A nanobody against a Flavobacteriaceae carrier domain

The nanobody covers a patch of helices and loops on a carrier domain-containing protein from Flavobacteriaceae, where leucines, valines and a serine lie among acidic side chains. All structures and binding effects described here are computed, not measured.

Target sequence: MQTETDTKTKVKNYIIESTFDDVEKIKDDTLIFEEGILDSMGLLFLIEFLQEEFNLTTSDEELVVENFQSINNIIAFIESKM

Starting nanobody: DVQLVESGGGLVQPGGSLRLSCAASGFINSILAMGWFRQAPGKEREFIGAISLVYGNTYYAVSEKGRFTISRDNSKNTLYLQMNSLRPEDTAVYYCAASRSLAGYDDESNYDYWGQGTLVTVSS

Here is the predicted structure of the unmutated complex.
Amino acid sequence: MQTETDTKTKVKNYIIESTFDDVEKIKDDTLIFEEGILDSMGLLFLIEFLQEEFNLTTSDEELVVENFQSINNIIAFIESKM
Amino acid sequence: DVQLVESGGGLVQPGGSLRLSCAASGFINSILAMGWFRQAPGKEREFIGAISLVYGNTYYAVSEKGRFTISRDNSKNTLYLQMNSLRPEDTAVYYCAASRSLAGYDDESNYDYWGQGTLVTVSS
């Protein structure tokens, strides 16, 4: 059974592995699209990660930057679908 | 900030073709969809078509399917609208738009950034 702390750890590790940036610069509220950590192709791969790791699906109506623009937003999105 | 600049409009005879371009610049990382709209004199702005920058799918207004084609440059900075078999009712200002959302790709209210427009006149 996954805890909220486990979810955060998995998401944060994925974001860190997705970037060449300094790991210390990636905070829970870092705006990952505005900081250039992800772009639209990166969002596709994030969606695939969420499906594989959390068995989640996303609709086009849910594909808005605000749902995925920080680790905190991604965690809230995951929790809303559990 | 995102900037969109359309080009390629002009005067064309019925049955002719035009290719419109939309150059995007600025902070484009958060752009998930791009689309084309048009506004004829005295009419509401209407949706022509869009492309998802996440999945690569294209979507077209039912009435324009088959005559218009949306494509992208491999650099991903330029969106194109190829218009064939043009008719006088296609006369309009054509706008490029970009969105941070895939939701409601045919709804102009979901587009965050707009170009200045390029005029297409179809007349004999």
């Amino acid at each position: 059974m996954q805890t909220e702390t486990d979810t955060k750890t998995k998401v944060k590790n994925y974001i860190i592995e997705s970037t060449f940036d300094d790991v210390e610069k990636i905070k829970d509220d870092t705006l990952i699209f505005e900081e250039g950590i992800l772009d639209s192709m990166g969002l596709l791969f994030l969606i695939e990660f969420l499906q594989e790791e959390f068995n989640l699906t996303t609709s086009d109506e849910e594909l808005v930057v605000e749902n995925f623009q920080s680790i905190n937003n991604i965690i809230a999105f995951i929790e809303s679908k559990m | 900030d995102v900037q969109l600049v359309e080009s390629g409009g002009g005067l064309v005879q019925p049955g002719g073709s035009l290719r419109l371009s939309c150059a995007a610049s600025g902070f484009i990382n958060s752009i998930l969809a791009m689309g084309w709209f048009r506004q004829a004199p005295g009419k509401e702005r209407e949706f022509i078509g869009a492309i998802s920058l996440v999945y690569g799918n294209t979507y077209y207004a039912v009435s324009e399917k088959g005559r218009f084609t949306i494509s992208r440059d491999n650099s991903k900075n330029t969106l194109y609208l190829q218009m064939n078999s043009l008719r006088p009712e296609d006369t309009a200002v054509y706008y490029c738009a970009a969105s941070r959302s895939l939701a409601g790709y045919d709804d102009e209210s979901n587009y965050d950034y707009w170009g200045q427009g390029t005029l297409v006149t179809v007349s004999s």

Numbering is sequential along each chain rather than by an antibody scheme, and every substitution is in the binder. Each trial is compared with the baseline, the best design so far, which is initially the starting nanobody.

Trial 1 pairs I31N in CDR1 with V54S in CDR2. I31 grazes target S40, and V54 rests against target L44. The variant is predicted to bind much more weakly, with no reliable placement on the target. Losing nonpolar surface may be the cause, but either substitution could be responsible.

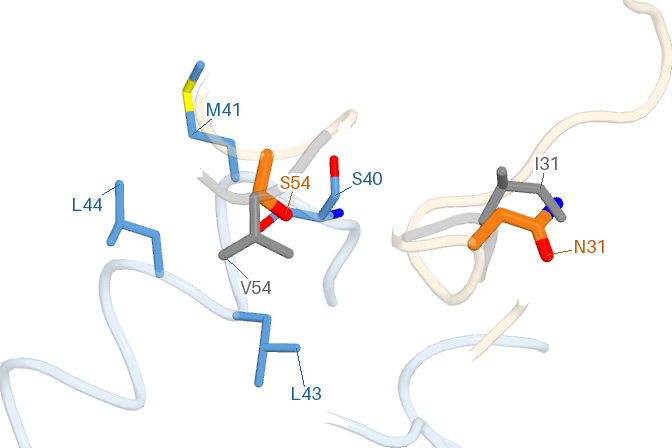
V54S and I31N are overlaid on the baseline pose near target S40, L43 and L44, with old side chains gray, new ones orange and target residues blue. The close-ups each come from a single predicted structure, whose polar contacts are dashed; the text counts only contacts that most of the models share.

Trial 2 combines V54T, beside target L44, with S101I in CDR3, where serine touches target V64. The pair is computed to be strongly unfavorable, and no dependable complex emerges. Threonine may be too polar for its leucine neighbor, or isoleucine too bulky for the loop.

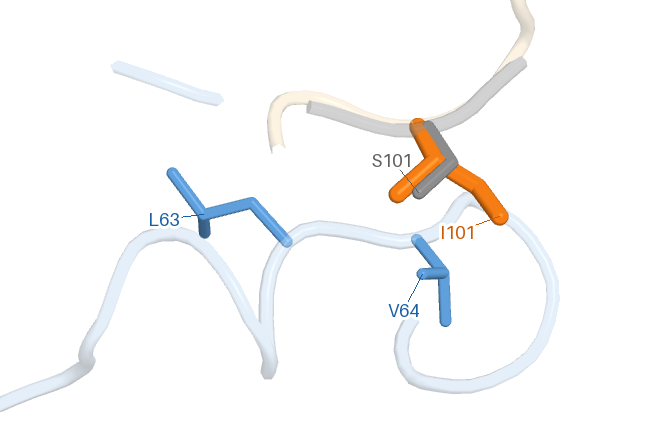
S101I is overlaid on the baseline pose near target L63 and V64.

Trial 3 makes L53I in CDR2 and L102H in CDR3. The L53 backbone hydrogen-bonds to target S40, while L102 lies against target L63 and shares a backbone hydrogen bond with it. Predicted binding is much weaker. The binder's position becomes uncertain, and either hydrogen-bonding site might be disturbed.

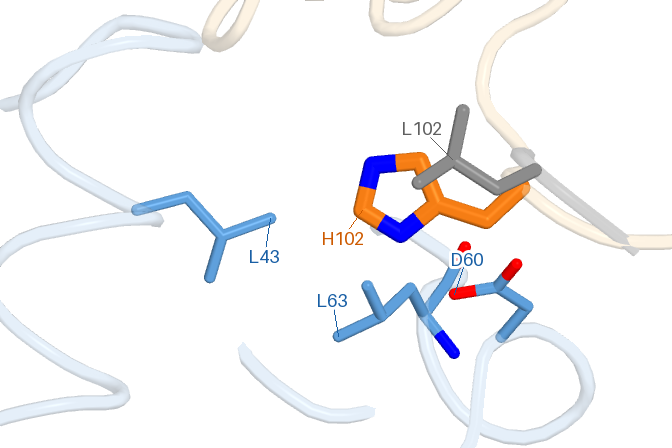
L102H is overlaid on the baseline pose near target L43, D60 and L63.

Trial 4 introduces F27M and S30L in CDR1. F27 has no consistent target contact, and S30 touches target V65. This design is predicted to bind much more tightly and becomes the baseline. M27 meets target E34, and L30 brushes target F33, E34, V65 and Q69. Binder N29 gains a hydrogen bond to the target L38 backbone, and V54 reaches target S40. The loops seem to seat better, though the credit cannot be divided between the substitutions here.

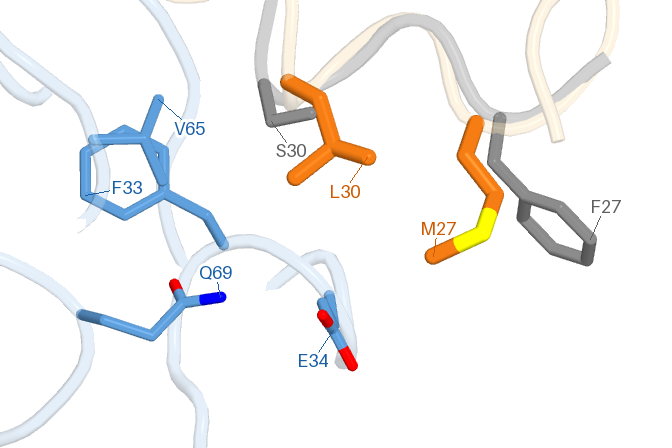
S30L and F27M are shown with target F33, E34, V65 and Q69.

Trial 5 applies L30E to the leucine that skims this patch. The change is computed to be unfavorable. E30 sits near target E34, so like charges probably repel, and binder N29 shifts its hydrogen bond from the backbone of target L38 to that of F33.

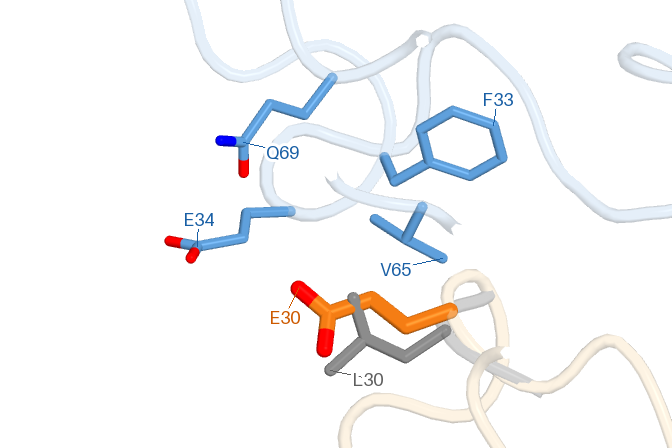
L30E is shown with target F33, E34, V65 and Q69.

Trial 6 tests V54L, where valine contacts target S40 and L44. The variant is predicted to bind far more weakly and cannot be placed reliably. Both residues are hydrophobic, so the site probably depends on valine's compact shape.

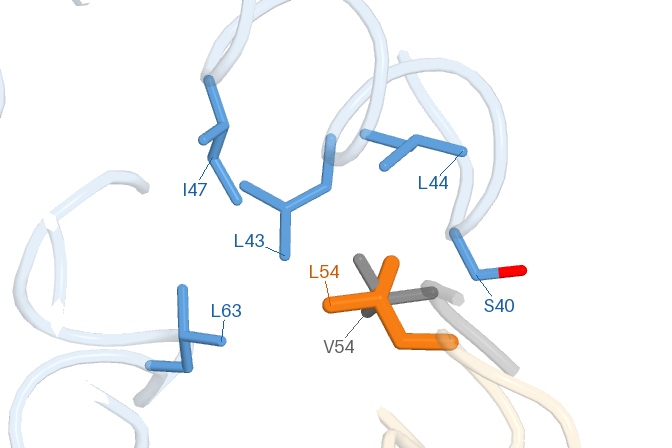
V54L is shown with target S40, L43, L44, I47 and L63.

Trial 7, L30G, removes the side chain that brushes target F33, E34, V65 and Q69. This is computed to be highly unfavorable, leaving no trustworthy bound structure. Glycine may both give up those contacts and loosen CDR1.

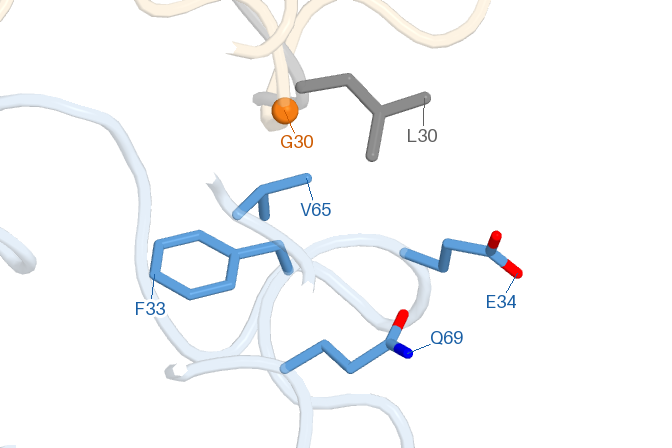
L30G is shown with target F33, E34, V65 and Q69.

Trial 8 joins L30S, at that same patch, with Y55D in CDR2, where tyrosine lies against target L44 and L63. Binding is predicted to be much weaker, with no clear binding arrangement. Aspartate plausibly suits two leucines poorly, although the serine may share the cost.

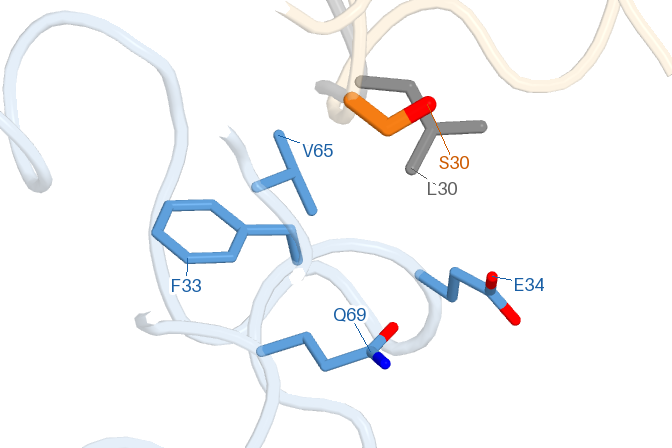
L30S is shown with target F33, E34, V65 and Q69.

Trial 9 takes L53I alone, at the residue whose backbone bonds to target S40. It is computed to be strongly unfavorable, and the complex is again uncertain. Isoleucine branches closer to the backbone and may distort that bond. L53I could therefore account for trial 3, leaving the effect of L102H unknown.

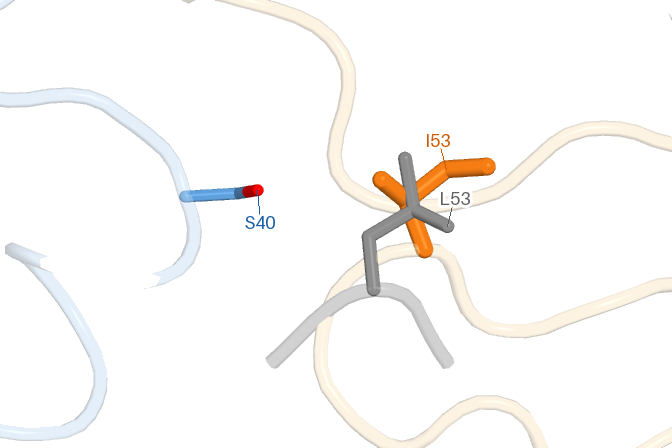
L53I is shown with target S40.

Trial 10 makes S101G, where serine rests on target V64. The design is predicted to bind more tightly and becomes the baseline. G101 only grazes target L63 and V64, so added packing is an unlikely explanation. Glycine's flexibility may instead help its neighbors, R100 and L102, form their backbone hydrogen bonds to target V65 and L63.

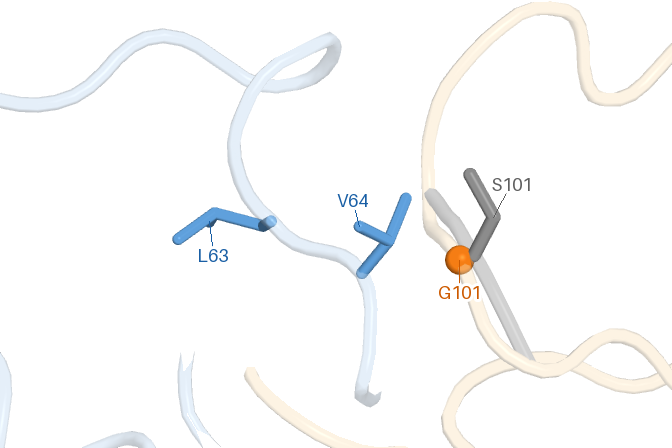
S101G is shown with target L63 and V64.

Trial 11 tests L32I in CDR1, where leucine contacts target S40, L43, V64 and V65. Much weaker binding is predicted. I32 keeps S40 and V65 but loses L43 and V64, suggesting that leucine's more distant branch is needed to fill this hydrophobic spot.

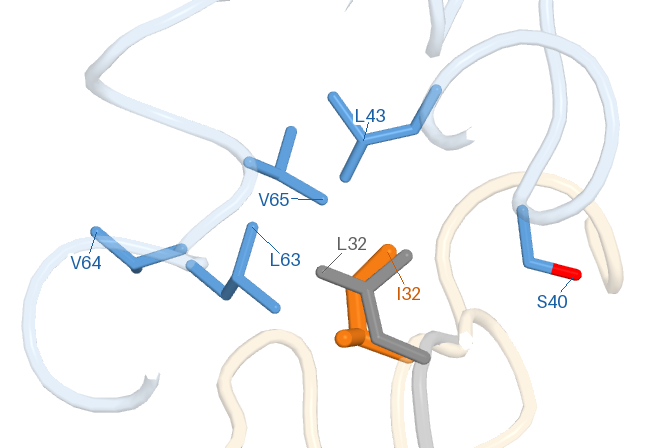
L32I is shown with target S40, L43, L63, V64 and V65.

Trial 12 introduces A103Y in CDR3, where alanine touches target E61. The substitution is computed to be very unfavorable. Tyrosine reaches target D60, E61 and V64, but binder N29 loses its bond to target L38, and L102 loses a contact it has in this baseline with target D60. The ring may gain local contacts by nudging the rest of the binder out of place.

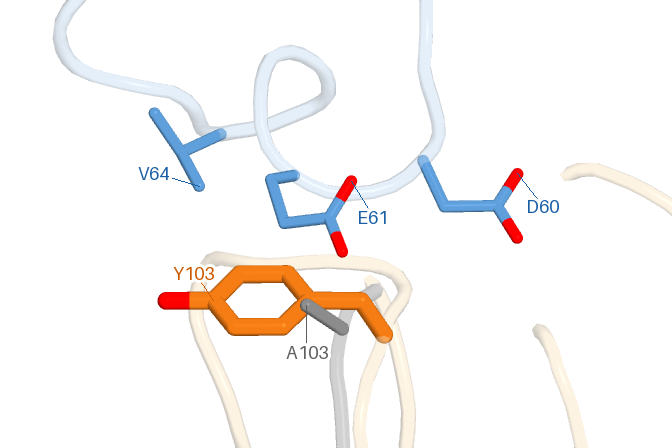
A103Y is shown with target D60, E61 and V64.

Trial 13 makes L102Y, where leucine touches target D60 and L63 and bonds to the L63 backbone. The variant is predicted to bind far more weakly. Tyrosine retains these interactions and A103 gains target D60, yet the N29 bond to target L38 and the V54 contact with target S40 disappear. Extra bulk in CDR3 again appears to unseat other loops.

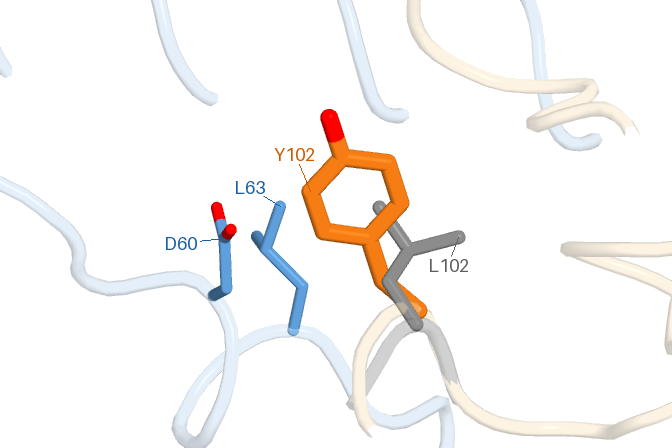
L102Y is shown with target D60 and L63.

Trial 14 combines V54A and G101Y. V54 contacts target S40 and L44, while G101 skims target L63 and V64. Together they are computed to be strongly unfavorable, with no reliable bound model. Alanine might leave a gap, tyrosine might crowd CDR3, or both.

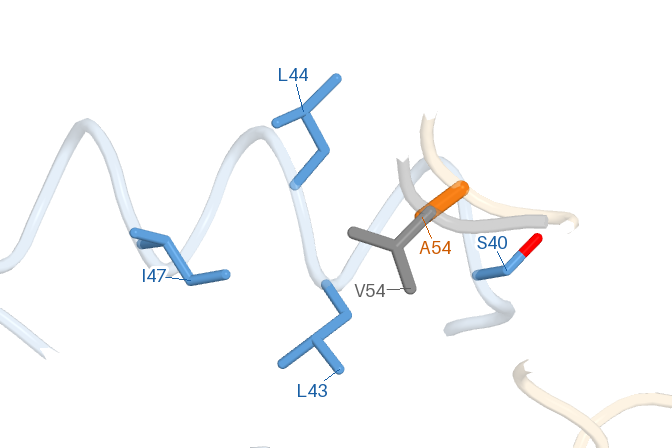
V54A is overlaid on the baseline pose near target S40, L43, L44 and I47.

Trial 15 tests L30S alone, where leucine now lightly touches target F33, E34 and V65. Predicted binding is weaker. Serine settles against V65, but binder N29, V54 and L102 lose their respective interactions with target L38, S40 and D60. Leucine thus seems to help seat the wider interface, and probably contributes to the gain in trial 4.

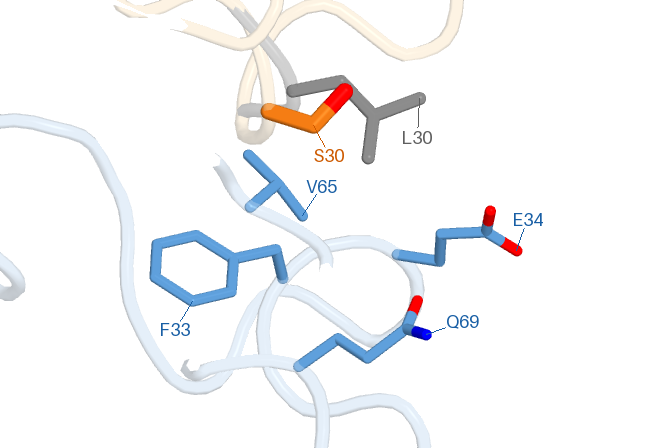
L30S is shown with target F33, E34, V65 and Q69.

Trial 16 applies L102I to the leucine lying against target D60 and L63. The substitution is computed to be favorable and is kept. Isoleucine preserves both contacts and the backbone hydrogen bond, while A103 gains target D60. L102Y makes that gain too, so the contacts do not fully explain the benefit, but isoleucine appears to fit without disturbing the other loops.

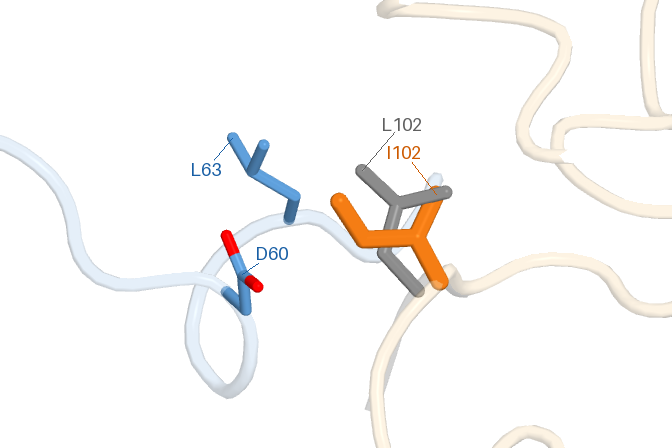
L102I is shown with target D60 and L63.

The best design overall carries F27M, S30L, S101G and L102I, and is predicted to bind much more tightly than the start, with a confidently modelled interface.

Final nanobody: DVQLVESGGGLVQPGGSLRLSCAASGMINLILAMGWFRQAPGKEREFIGAISLVYGNTYYAVSEKGRFTISRDNSKNTLYLQMNSLRPEDTAVYYCAASRGIAGYDDESNYDYWGQGTLVTVSS

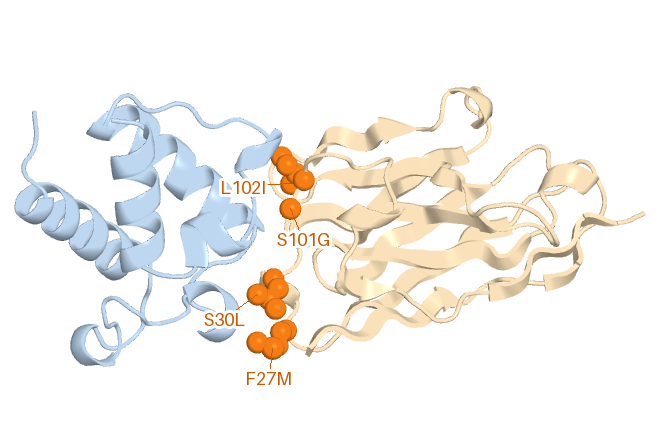
The final complex is shown with the target pale blue, the binder pale orange and the side chains that differ from the start as orange spheres.

The predictions favor a binder that covers target L43, L44, L63, V64 and V65 with closely fitted hydrophobic side chains, here L32, V54, Y55 and I102. Hydrogen bonds hold that fit, from binder N29 to the target L38 backbone and from the backbones of L53, R100 and I102 to target S40, V65 and L63. Near target E34, the favored choice is leucine at 30, alongside a methionine at 27 whose separate effect is untested. In CDR3, they favor small residues, glycine at 101 and alanine at 103, around isoleucine at 102. They disfavor an acidic or very small residue at 30, tyrosine at 102 or 103, and even modest shape changes such as isoleucine at 32 or 53 and leucine at 54.